Q: A phenylalanine sits on a loop in an arginine-rich site of the target, a DUF192 domain-containing protein from Actinomycetota. What suits a surface like that?

The target sequence is: MYHWEGYRVRVLNAARGVALADRAGVADTARSRRRGLLGSVSLGEGEGLVLMPCRQVHTFGMRYPIDAVFVDAGWTVVRVVRNLRPQRLSPLVWRARAVLEVPAGTAERTGTAPGDRLLIIPCSPSGGDNGEKVTARGGVPSGDGPRRRRTAGRIIDL

The starting minibinder, of 63 residues, is: DDYDDYYYSEEHLKQLLAFGRNFTEDFENDDDADEEDEKEYKIVMKGLKKMVKKVREVLKARQ

A: Mutating the binder offers clues, though every structure and outcome here is predicted rather than measured. Each round is compared with the baseline, the best design so far.

Q: The first round puts tyrosine in place of both Asp2 and Gln15. Asp2, in the first helix, has no lasting target contact, while Gln15, in the second, hydrogen-bonds to target Gln56. What happens?

A: The design ranks lower and is dropped. Tyr2 finds no partner, Tyr15 lies against target Leu92, and the binder shifts. Losing the hydrogen bond may be the cost, but neither mutation is tested alone.

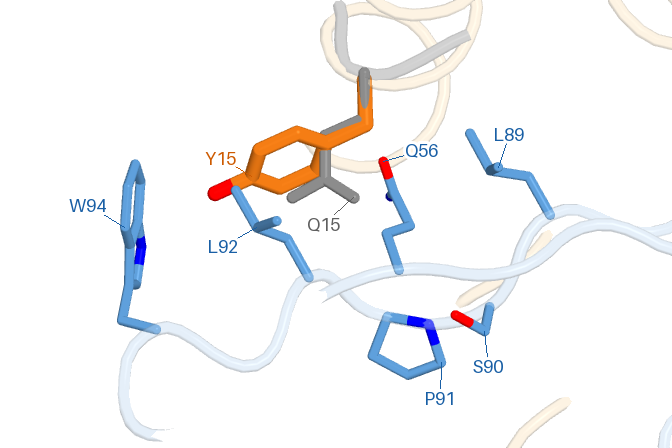
Tyrosine (orange) in place of Gln15 (gray), with target residues including Gln56 and Leu92 in blue. Only one of the repeated predictions is pictured each time, with dashes for its possible hydrogen bonds; the text follows the consensus of the predictions, so the two can differ.

Q: What about methionine in place of His12, which rests on target Leu89 from the second helix?

A: Predicted affinity is about the same, so histidine stays. Methionine also rests on Leu89, apparently an even trade.

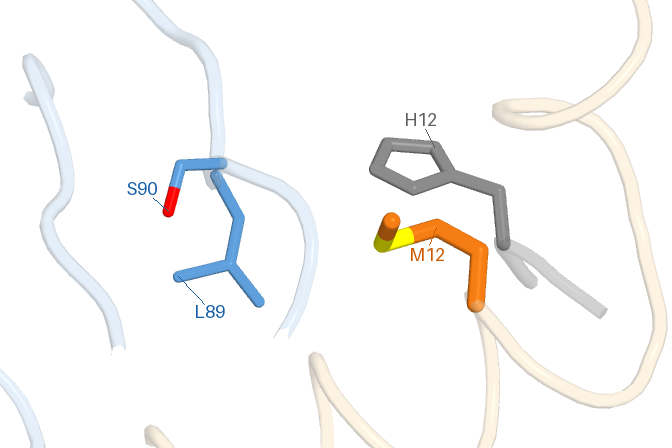
Methionine in place of His12, beside target Leu89 and Ser90.

Q: Next come leucine in place of Tyr6, which lies against target Pro91, and serine in place of loop residue Asp32, which has a backbone hydrogen bond with target Arg31.

A: The ranking hardly moves, and neither is kept. Leu6 loses the proline and Ser32 only grazes Arg31. Binder Asp34 takes over a salt bridge to Arg31 from binder Asp30, so neighbouring acids may cover for one another.

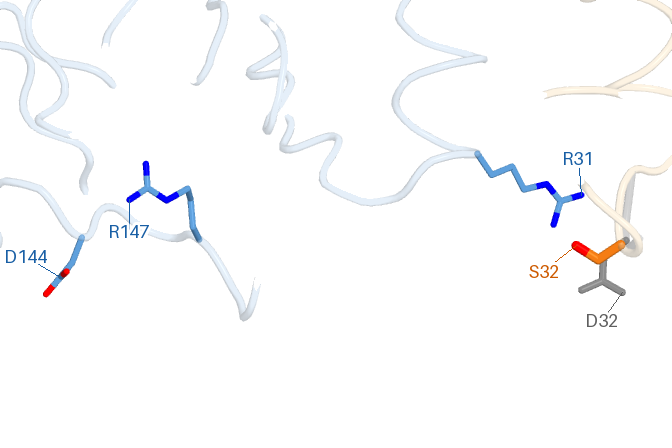
Serine in place of Asp32, with target Arg31, Asp144 and Arg147.

Q: And glutamate in place of Arg56, a third-helix residue with no stable partner on the target?

A: It ranks level with the baseline, which stands. Glutamate finds no partner either, probably explaining why reversing the charge matters so little.

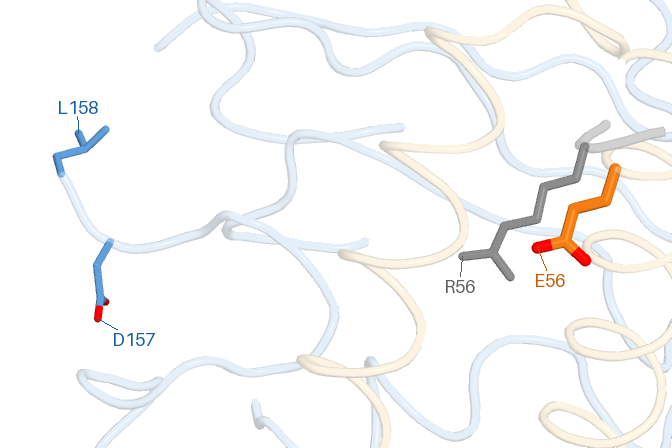
Glutamate in place of Arg56, with target Asp157 and Leu158.

Q: Leu48, in the binder's third helix, presses against target Phe60. How does tyrosine fare in its place?

A: It is expected neither to help nor to hurt, and is set aside. Tyrosine keeps the Phe60 contact and binder Val44 gains one with target Leu38, but leucine seems to cover the ring well enough.

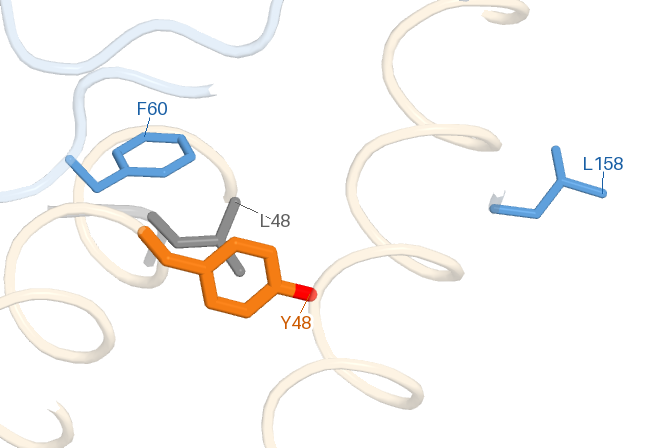
Tyrosine in place of Leu48, with target Phe60 and Leu158.

Q: A turn further along, Val52 makes no persistent target contact. What does leucine do there?

A: Predicted affinity barely changes, so valine remains. The longer side chain still fails to engage the target.

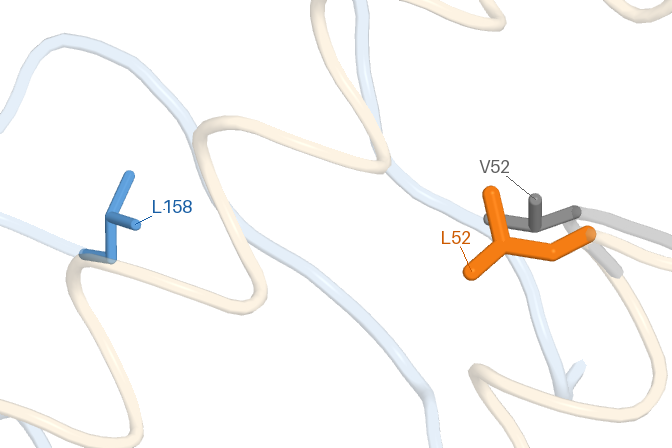
Leucine in place of Val52, with target Leu158.

Q: Suppose phenylalanine goes in place of both Tyr6, on target Pro91, and Leu48, on target Phe60?

A: The pair ranks about the same and is not carried forward. Both contacts survive, while binder Asp32 gains a salt bridge to target Arg31 and binder Val44 reaches target Leu38. Both mutated positions appear to tolerate several bulky side chains.

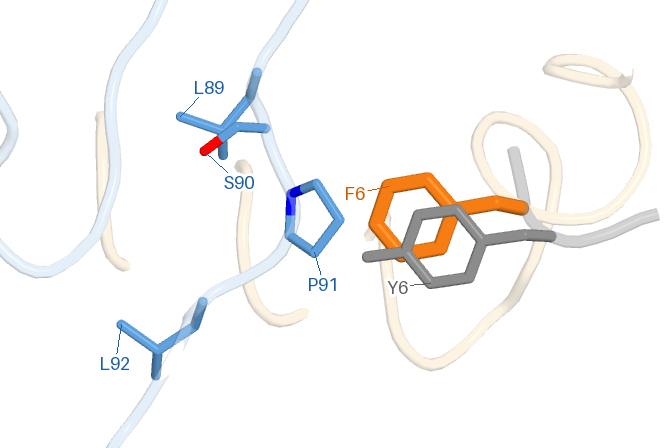
Phenylalanine in place of Tyr6, with target Leu89, Ser90, Pro91 and Leu92.

Q: What of tryptophan in place of Met45, a third-helix residue with no regular hold on the target?

A: Expected binding is much as before, and the baseline holds. The large ring reaches target Ile156, Asp157 and Leu158. These end the chain and may be too mobile to reward the contact.

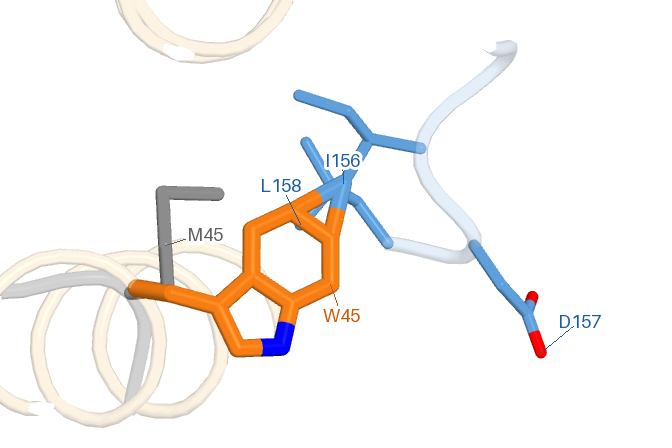
Tryptophan in place of Met45, with target Ile156, Asp157 and Leu158.

Q: In the same helix, Met51 leans on target Phe60. What comes of glutamine in its place?

A: This design is expected to be a stronger binder and becomes the baseline. Glutamine leans on Phe60 too, so the contacts do not explain the gain. Perhaps a polar tip suits a spot near target Gln87 and Arg88.

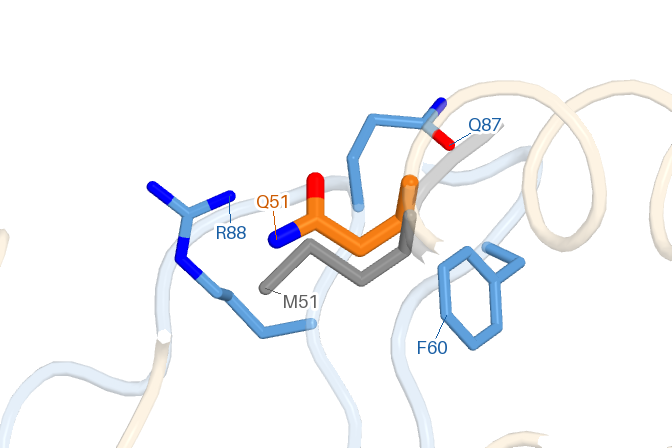
Glutamine in place of Met51, with target Phe60, Gln87 and Arg88.

Q: Then how about arginine in place of that Gln51, against target Phe60?

A: The two rank alike, and glutamine stays. Arginine keeps the contact but brings its positive charge near target Arg88. That it holds level anyway fits the idea that this position prefers a long side chain with a polar end.

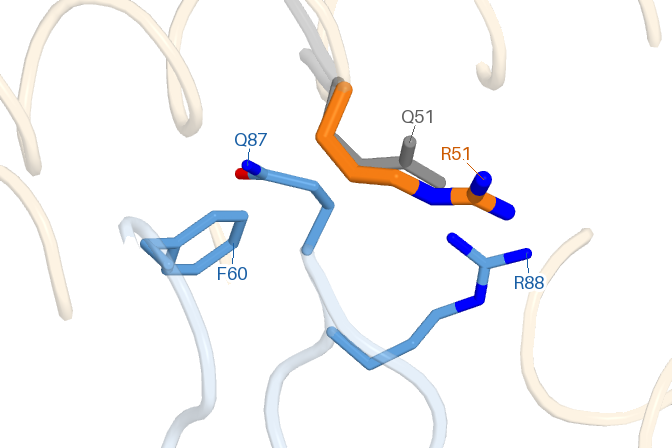
Arginine in place of Gln51, with target Phe60, Gln87 and Arg88.

Q: In the binder's loops, glutamine goes in place of Tyr8, which brushes target Arg88, and isoleucine in place of Ala33, which brushes target Arg31 and Arg34. What is the result?

A: There is no real change in rank, so both are left behind. Gln8 has no steady contact and Ile33 remains peripheral. Binder Asp26 and Phe27 lose target Arg34, and a salt bridge to Arg31 passes from binder Asp30 to Asp32, suggesting that this region can rearrange cheaply.

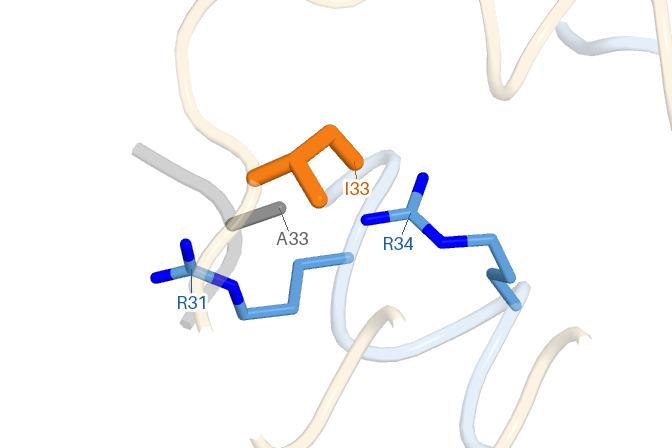
Isoleucine in place of Ala33, with target Arg31 and Arg34.

Q: Now take glutamine in place of His12, with asparagine in place of Glu40. His12 touches target Leu89, while Glu40, in the third helix, lies against target Arg35 and Leu38 and forms a salt bridge with that arginine.

A: Predicted affinity is higher, and both mutations join Gln51 in the baseline. Gln12 hydrogen-bonds to the backbone of Leu89, Asn40 retains only Leu38, and binder Tyr7 gains target Leu84. An amide bonded to the backbone could fix the binder's position on that loop, though neither mutation can be credited separately.

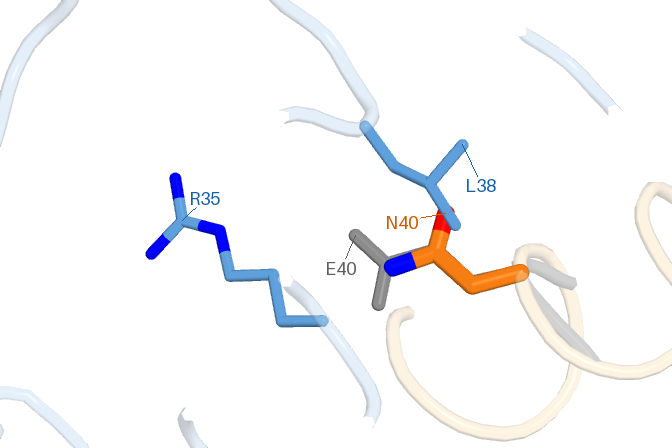
Asparagine in place of Glu40, with target Arg35 and Leu38 and the old binder laid onto the new pose.

Q: In this baseline, Asp4 of the first helix forms salt bridges with target Arg85 and Arg88. What does glutamate do in its place?

A: It comes out even and is not adopted. Both bridges persist, although the binder shifts and its Tyr3 no longer rests on Arg85. Either acid seems able to serve here.

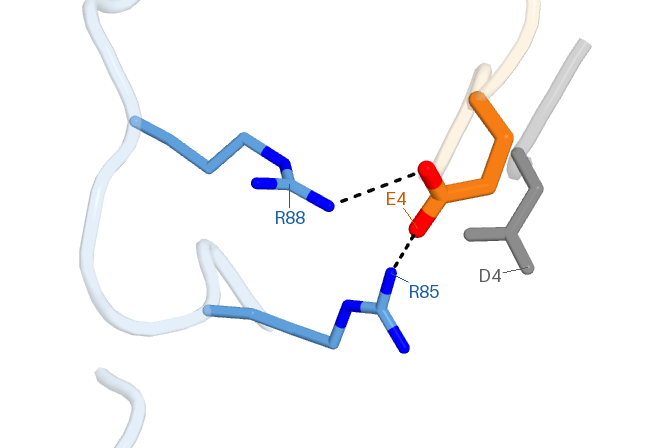
Glutamate in place of Asp4, with target Arg85 and Arg88.

Q: And methionine in place of Glu25, which only skims target Arg150 from the second helix?

A: The ranking is similar, so glutamate stays. Methionine makes no lasting contact, the pose moves, and binder Tyr3 again stops resting on target Arg85. Position 25 probably contributes little to the interface.

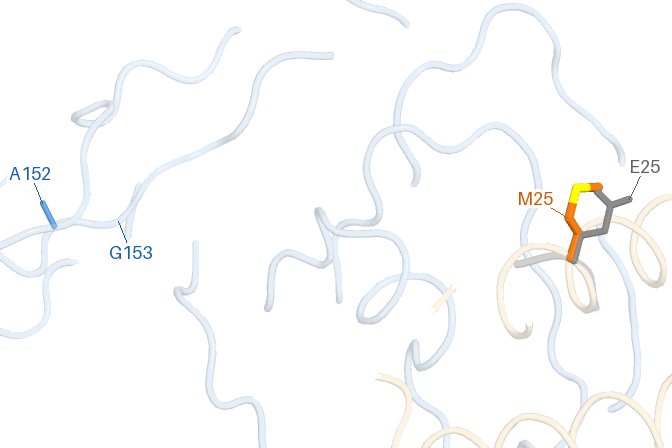
Methionine in place of Glu25, with target Ala152 and Gly153.

Q: Nearby, binder Phe23 lies against target Arg34. How does tyrosine compare?

A: Predicted affinity is essentially unchanged, as is the baseline. The pose shifts, and binder Asp32 trades its backbone hydrogen bond to target Arg31 for a salt bridge. The ring still meets Arg34, so the hydroxyl appears to add little.

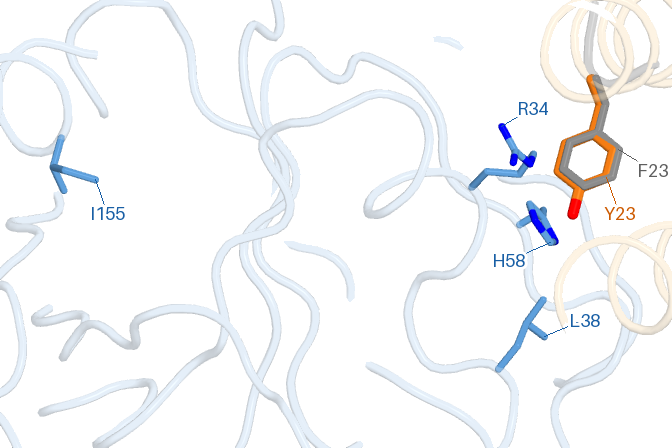
Tyrosine in place of Phe23, with target Arg34, Leu38, His58 and Ile155.

Q: What about asparagine in place of Asp26 and tryptophan in place of Phe27? In the second helix, Asp26 forms a salt bridge with target Arg34, which Phe27 now only grazes.

A: Together they are expected to hurt, and they are discarded. Asn26 just brushes target Thr151, Trp27 has no stable contact, and the binder moves, its Asp30 and Asp32 losing their bonds to target Arg31. Removing an acid may loosen this region. Yet the Asp26 bridge also vanishes without penalty in the Ile33 round, so the bulky tryptophan may matter too.

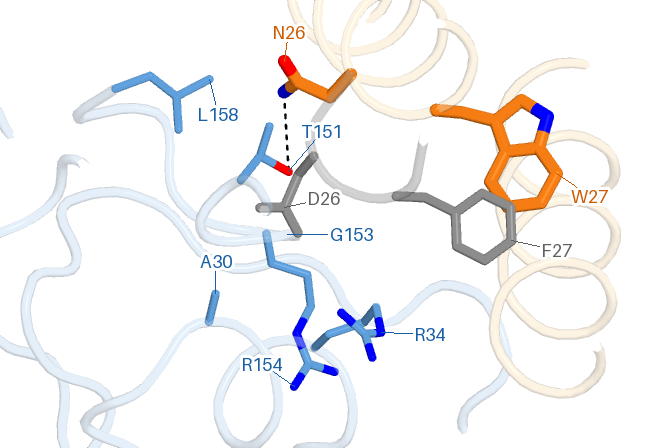
Asparagine and tryptophan in place of Asp26 and Phe27, with target residues including Arg34 and Thr151.

Q: Binder Gln12 hydrogen-bonds to the backbone of target Leu89. What happens with phenylalanine in its place?

A: A weaker binder is expected, so glutamine is retained. The ring sits against Leu89 but cannot make the hydrogen bond, and binder Tyr3 and Tyr7 stop resting on target Arg85 and Leu84, respectively. Histidine and methionine also merely touch Leu89, which suggests that the backbone bond sets glutamine apart.

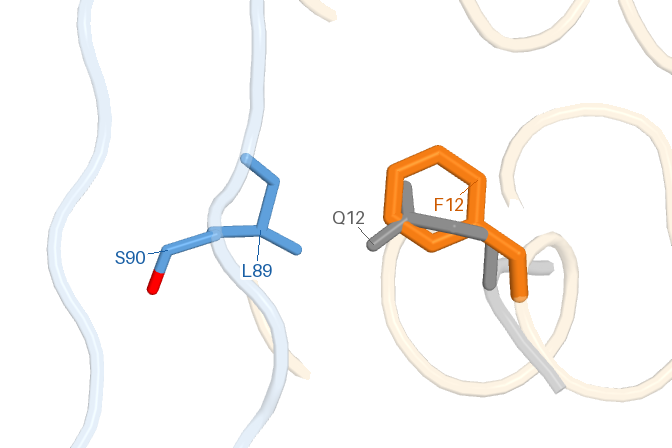
Phenylalanine in place of Gln12, beside target Leu89 and Ser90.

Q: And histidine in place of Phe19, with alanine in place of Val44? From the second and third helices, both old residues contact target His58 and Phe60, and Phe19 also meets target Leu89.

A: That design ranks far lower and is rejected. The binder cannot be placed with confidence, so its new contacts are unknown. A more polar ring and a smaller side chain plausibly undo the hydrophobic centre of the interface, but their effects cannot be separated.

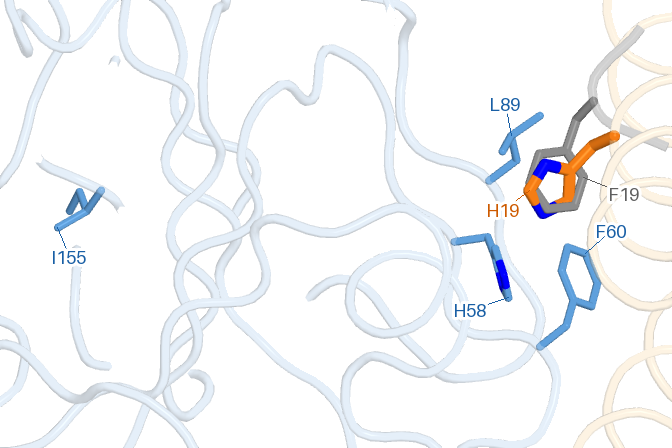
Histidine in place of Phe19, with target His58, Phe60, Leu89 and Ile155.

Q: Which design is best overall?

A: The one carrying glutamine in place of His12, asparagine in place of Glu40 and glutamine in place of Met51. It ranks higher than the start, and its interface is predicted with confidence.

Its sequence is: DDYDDYYYSEEQLKQLLAFGRNFTEDFENDDDADEEDEKNYKIVMKGLKKQVKKVREVLKARQ

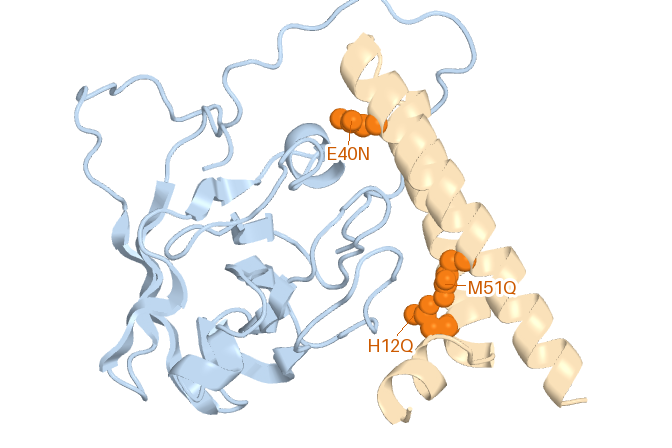
The final complex, with the target pale blue, the binder pale orange and side chains that differ from the start as orange spheres.

Q: So what does this target want from a binder?

A: The predictions favor hydrophobic cover over target Phe60 and neighbouring His58 and Leu89, supplied by binder Leu16, Phe19, Val44 and Leu48, with aromatic rings also tolerated at 48. At the edges, they favor a long, polar-tipped side chain at binder position 51 and a glutamine at 12 that bonds to the target backbone, here accompanied by Asn40.

Around that centre, acids meet arginines: binder Asp1 and Asp4 face the target loop holding Arg85 and Arg88, while binder Asp26, Asp30 and Asp37 face the target helix holding Arg31 and Arg34.

Extra bulk at binder positions 45 and 52 brings no predicted gain. The changes to avoid are phenylalanine at 12, tyrosines at 2 and 15 together, asparagine at 26 with tryptophan at 27 and, above all, stripping hydrophobic bulk from 19 and 44 together.